A methionine, one of an adjacent pair, lies on a β-strand of the target, a secretion system C-terminal sorting domain-containing protein from Bacteroidota. Its flexible, nonpolar side chain is a kind that can adapt to many partners. The binder is a 65-residue miniprotein. All structures and effects described here come from computational prediction, and none has been confirmed by experiment.

Target sequence: MYYSDDEGTVQSNTCMEIATYPEKFSNAITVEISADADDHCIIVLTNKMGRILRMMGVNVNQGKNQIRVDKVYALEAGIYQLNVKNKNSNILYSSILTKF

Starting binder sequence: GPYAFAMRAFRKEPVLDEPGVSDKLIKKAEKAYIKIKIKKGDVNRLYYDEFMEVVEKLAKKEKLQ

Structure prediction before any mutation:
């Protein structure tokens, strides 16, 4: 079934399947992105108060991408949120992670 | 180019509302940071903390003038 997904002001047509691991992290988090086309995204790690602790812009290639979010070792133990956003700041993926 | 979307996102973050951080300073820092990334050949990933280090260094330089 085909229908045009290109209407006027559609911002992004890229399909991304996203996962993060591990759920309980110490030194790094891996964000795995499978994209059907080249695109861009923003990865943001925040604490429960919403303070940004890591943020990075990433060029995403068609196919599998693995992005390491590091420099997290010194974070306090606790609950964190990882968001992946498109270039228009729409959230594509959100995960709750625990630092130990 | 490939940097524009990430820099747009970085510039919108509220942490750039710090005193002494002007739009001119941020623009200068963006140019300086992009030069650094190009020199290193690491153009596929832009890191907000690295950008903020450039902003802070330039802000200190302006205060000393």
């Amino acid at each position: 079934m085909y229908y045009s997904d290109d209407e006027g002001t559609v911002q992004s047509n890229t399909c991304m399947e996203i996962a993060t691991y591990p759920e309980k992290f110490s030194n790094a988090i891996t964000v795995e992105i499978s994209a059907d086309a080249d695109d861009h995204c923003i990865i943001v790690l925040t604490n429960k108060m919403g303070r940004i602790l890591r943020m990075m812009g990433v060029n995403v290639n068609q196919g599998k991408n693995q992005i390491r979010v590091d420099k997290v070792y010194a974070l306090e133990a606790g609950i964190y949120q990882l968001n992946v956003k498109n270039k228009n700041s729409n959230i594509l993926y959100s995960s709750i992670l625990t630092k130990f | 180019g490939p940097y524009a979307f990430a820099m747009r996102a970085f510039r919108k973050e509220p942490v750039l509302d710090e005193p002494g951080v002007s739009d001119k300073l941020i623009k200068k820092a963006e140019k300086a940071y992009i030069k650094i990334k190009i020199k290193k050949g690491d153009v596929n990933r832009l890191y907000y903390d690295e950008f903020m280090e450039v902003v802070e260094k330039l802000a200190k330089k302006e205060k000393l003038q």

Each variant is built on, and compared with, the best design so far, called the incumbent. Mutations are always in the binder. The starting design is the first incumbent, and it cannot be placed on the target with any certainty.

The first variant combines P2->L, F5->Y and Y48->E, and computed binding goes down. The mutations remove a rigid proline from the N-terminal loop, add a hydroxyl to a ring in helix 1, and exchange a ring in helix 3 for a negative charge. Neither design has a reliable placement, so contacts cannot explain the loss.

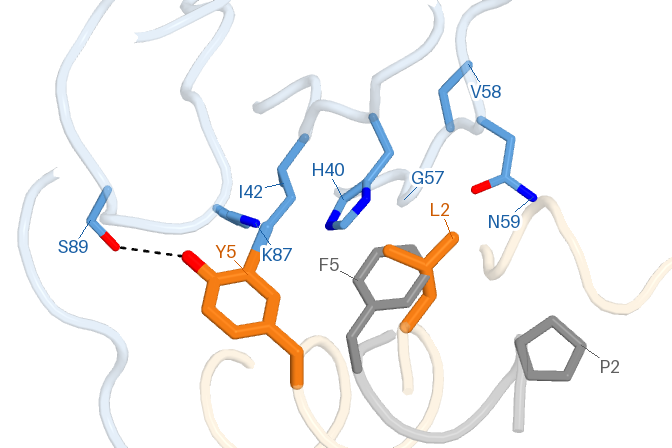
F5->Y and P2->L near target H40, I42, G57, V58 and N59, with old side chains in gray, new ones in orange and target residues in blue. Throughout, dashed lines are the polar contacts of just the one model drawn; the text counts only contacts that most of the models share.

F10->R, R45->Q and D49->E together score below the incumbent. Helix 1 trades an aromatic ring for a positive charge, the binder's strand loses a charge, and the acid in helix 3 grows longer. The binding mode stays uncertain, and the individual effects cannot be separated.

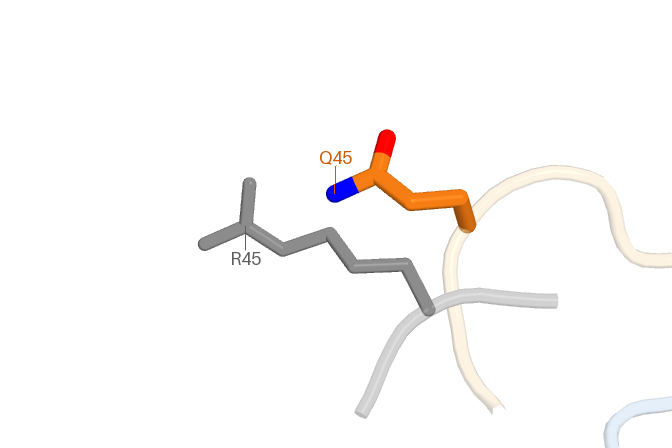
R45->Q in the superimposed designs, with no target residue close enough to draw.

L46->Y alone is predicted to be harmful. Tyrosine generally suits a β-strand such as this one, but here it does not give the binder a settled position on the target.

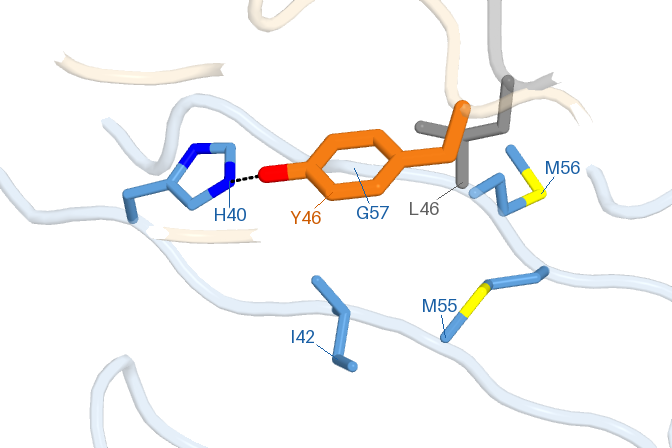
L46->Y in the superimposed designs, near target H40, I42, M55, M56 and G57.

With F10->T, predicted binding is reduced. Threonine is smaller and more polar than phenylalanine, and its branched side chain is less suited to a helix. Either property might matter, but there is no dependable interface against which to judge.

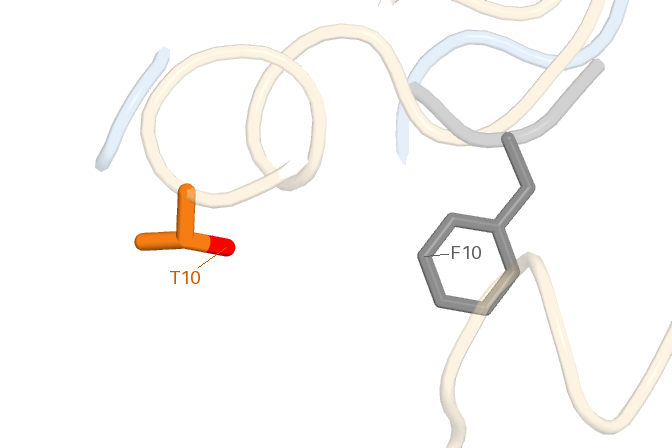
F10->T in the superimposed designs, with no target residue within drawing range.

The combination of E13->V, L46->Y and Y48->Q is expected to hurt. It removes an acid from the loop after helix 1, adds a ring to the strand and takes one from helix 3. The binder again finds no well-defined site.

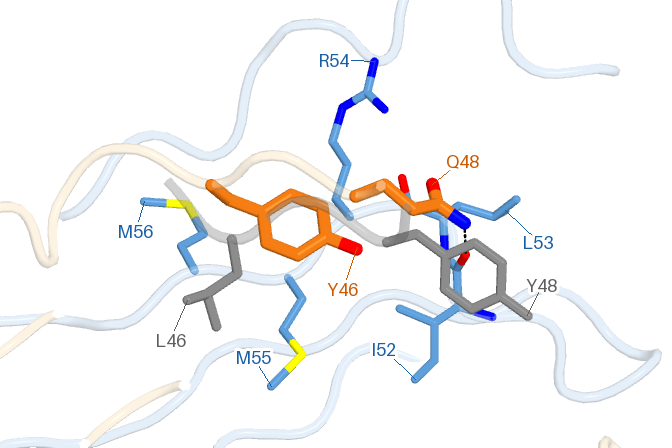
L46->Y and Y48->Q in the superimposed designs, beside target I52, L53, R54, M55 and M56.

Computed binding goes down with N44->A, Y48->I and D49->P. The loop before the strand loses an amide, while helix 3 receives a branched residue and a proline. All three remove side-chain hydrogen-bonding groups, though the unresolved complex cannot show whether that is the cause.

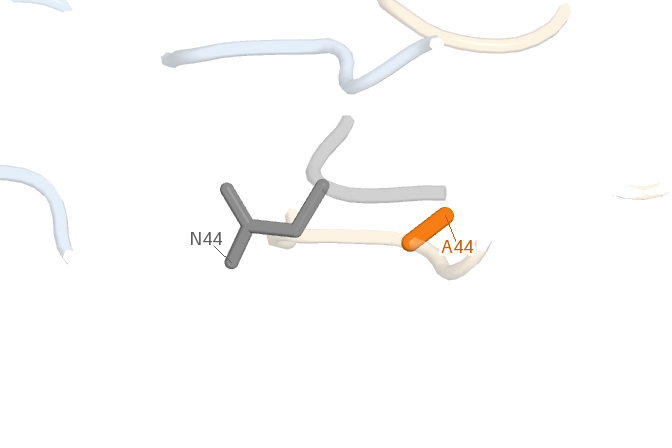
N44->A in the superimposed designs, with no target residue nearby.

A variant carrying F10->W, N44->K and Y47->L scores below the incumbent. It has a larger ring in helix 1, a new positive charge in the loop and an aliphatic residue in place of the strand's tyrosine. Its orientation on the target remains in doubt.

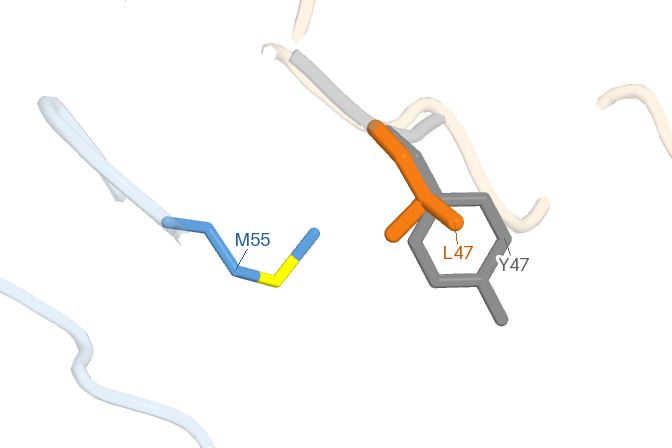
Y47->L in the superimposed designs, next to target M55.

D49->Q on its own is predicted to be harmful. It replaces the negative charge in helix 3 with a longer, neutral amide. No trustworthy contacts exist before or after to account for the result.

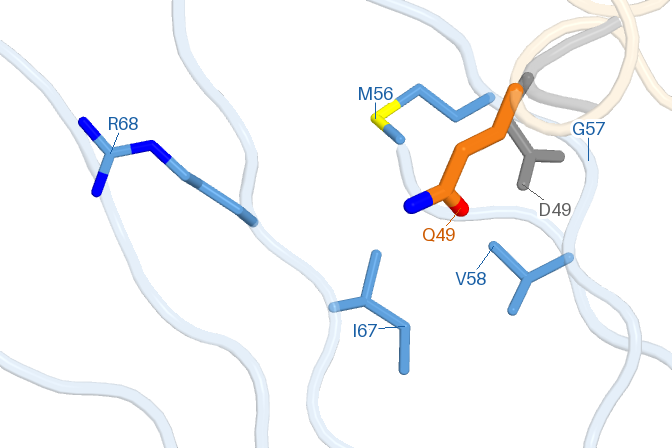
D49->Q in the superimposed designs, near target M56, G57, V58, I67 and R68.

For F10->N, Y47->T and D49->A, predicted binding is reduced. Helix 1 and the strand each lose a ring, and helix 3 loses an acid. The placement is still unreliable, and the starting design remains the incumbent.

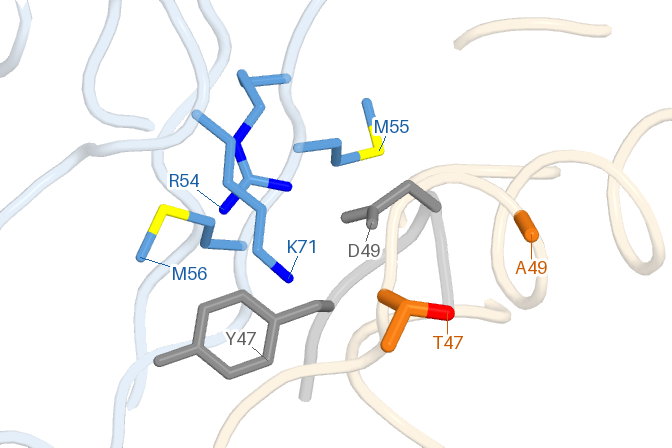
Y47->T and D49->A with target R54, M55, M56 and K71.

With M7->F, computed binding goes up sharply, and the mutation is carried forward. The binder now takes a defined position. The backbone of its L46 hydrogen-bonds to the backbone of target G57, and its Y48 pairs in the same way with target M55 while also resting against that residue. This is the pattern of a binder strand running alongside a target strand.

F7 itself, in helix 1, makes no persistent contact with the target, so contacts do not explain the gain. One possibility is that the rigid ring fills the binder's interior better than methionine does and steadies the helix relative to the strand.

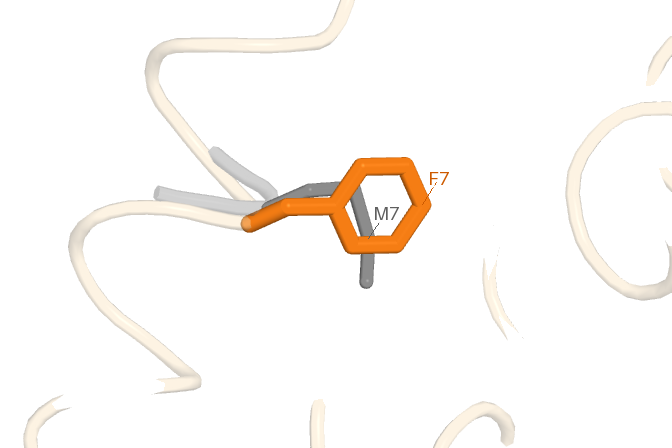
M7->F, with no target residue close enough to draw.

G1->S, L46->Y and Y48->F together are predicted to be helpful, and this variant becomes the incumbent. Like the glycine it replaces, S1 has no lasting contact with the target. Y46 keeps the backbone pairing with target G57. F48 keeps both the pairing and the packing with target M55, so the hydroxyl of Y48 is not needed for either. Binder P2 gains a backbone hydrogen bond to target N59.

No single mutation can be credited with the gain. L46->Y lowers computed binding in the starting design yet is part of an improvement here, which suggests that its effect depends on the rest of the sequence.

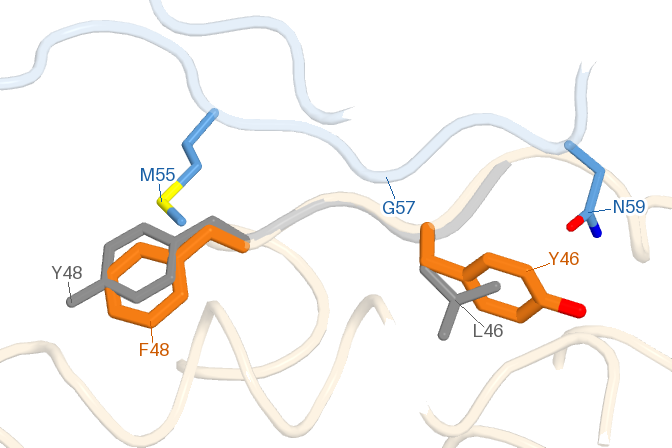
L46->Y and Y48->F alongside target M55, G57 and N59.

P2->T, K27->M and V43->T in combination score far below the incumbent. Binder P2 and V43, both in loops, lose their backbone hydrogen bonds to target N59. T2 instead hydrogen-bonds to target H40 and lies against H40, V58 and N59, while T43 has no stable contact. Position 27, in helix 2, has none with either side chain.

Binder F5 also leaves target G57 and V58 for C41 and K87. The new contacts evidently do not make up for the old ones, perhaps because the start of helix 1 has shifted away from the paired strand.

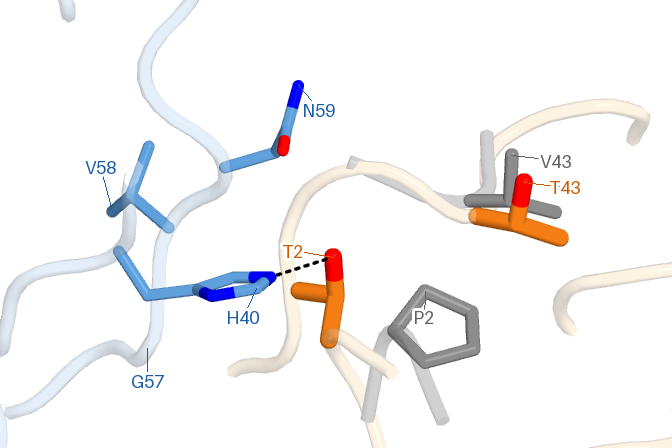
P2->T and V43->T with target H40, G57, V58 and N59.

A6->L is expected to hurt considerably. In the incumbent, this helix 1 alanine only grazes target I42 and G57, and the leucine retains just a light touch on G57. Binder F5 again moves from target G57 and V58 toward K87, and P2 loses its hydrogen bond to N59. The likely reading is that leucine is too bulky for the space and displaces the helix. A residue with very little contact can still matter because it is small.

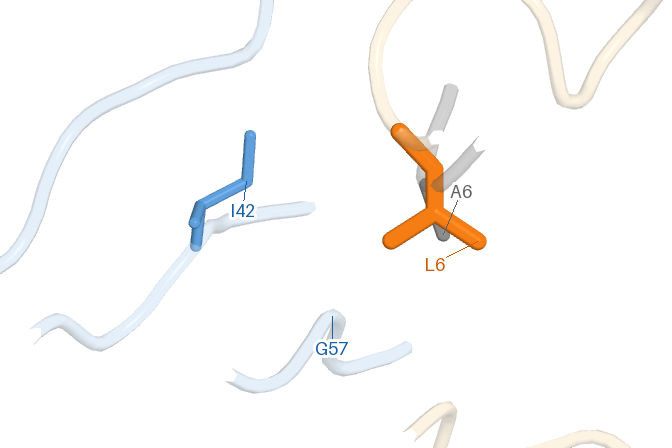
A6->L next to target I42 and G57.

With K27->M alone, predicted binding is essentially unchanged, and the incumbent stays. Neither lysine nor methionine at this helix 2 position engages the target. The large loss in the earlier variant containing K27->M therefore probably comes from P2->T, V43->T or both.

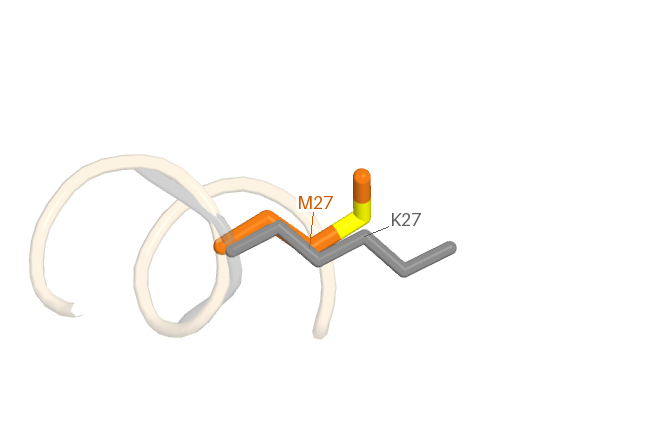
K27->M, with no target residue within drawing range.

D49->P makes computed binding go down steeply. In the incumbent, D49 of helix 3 forms salt bridges with target R54 and K71, and with proline the binder no longer has a reliable placement. Proline removes the complementary charge and constrains the backbone right beside F48, which pairs with the target strand. Either change could be responsible. The earlier glutamate, glutamine, alanine and proline substitutions here also occur in lower-scoring variants, but those lack a defined interface and say little about the cause.

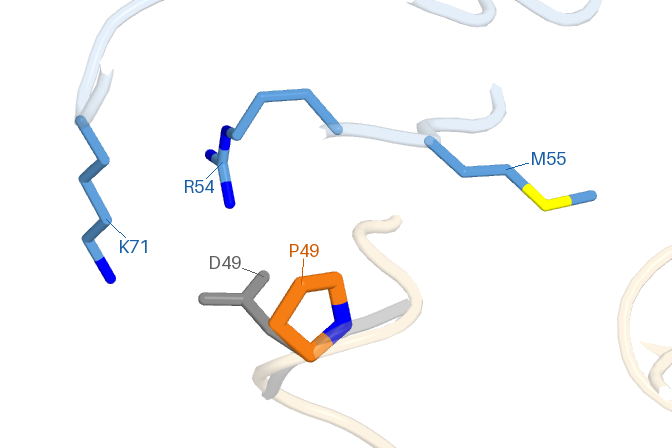
D49->P in the superimposed designs, with target R54, M55 and K71.

K12->A is predicted to be very harmful. K12, in helix 1, hydrogen-bonds to S89 in a target loop, and with alanine the position of the whole binder becomes uncertain. The long lysine may tether the helix at a point that alanine cannot reach, although that bond may not explain so large an effect by itself.

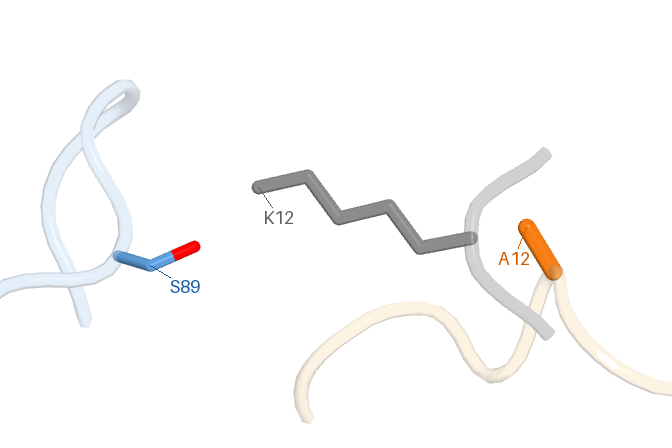
K12->A in the superimposed designs, beside target S89.

The best design overall carries G1->S, M7->F, L46->Y and Y48->F. It scores far above the starting design, and its interface is predicted with confidence.

Final binder sequence: SPYAFAFRAFRKEPVLDEPGVSDKLIKKAEKAYIKIKIKKGDVNRYYFDEFMEVVEKLAKKEKLQ

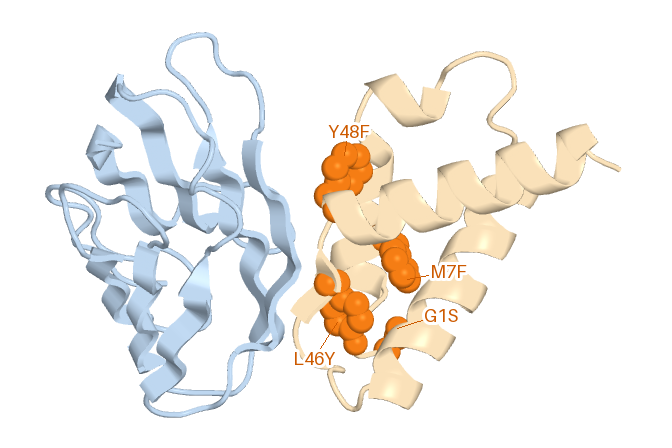
The whole final complex, with the target in pale blue, the binder in pale orange and the side chains that differ from the start as orange spheres.

The predictions favor a binder that pairs its backbone with the target strand running from M55 to N59. Binder F48, Y46 and N44 do this with target M55, G57 and N59, respectively, and N59 takes further hydrogen bonds from binder P2, V43 and N44. Mostly nonpolar packing surrounds this pairing. Binder F10, E13 and F48 cover target M55, Y47 and R45 lie against M56, and R45 also reaches V58 and I67. In helix 1, the F5 ring sits on target H40, I42, G57 and V58, with the small A9 against I42. Most of these side chains are not varied singly in the docked design, so their roles rest on the modelled structure.

At the edges, the predictions favor an acid at binder position 49, facing target R54 and K71, and a long hydrogen-bond donor at position 12, reaching target S89. They also favor phenylalanine at position 7, apparently for an indirect reason, while position 27 accepts lysine or methionine. The changes they disfavor are added bulk at position 6, proline at 49, alanine at 12, and the joint replacement of P2 and V43 with threonine.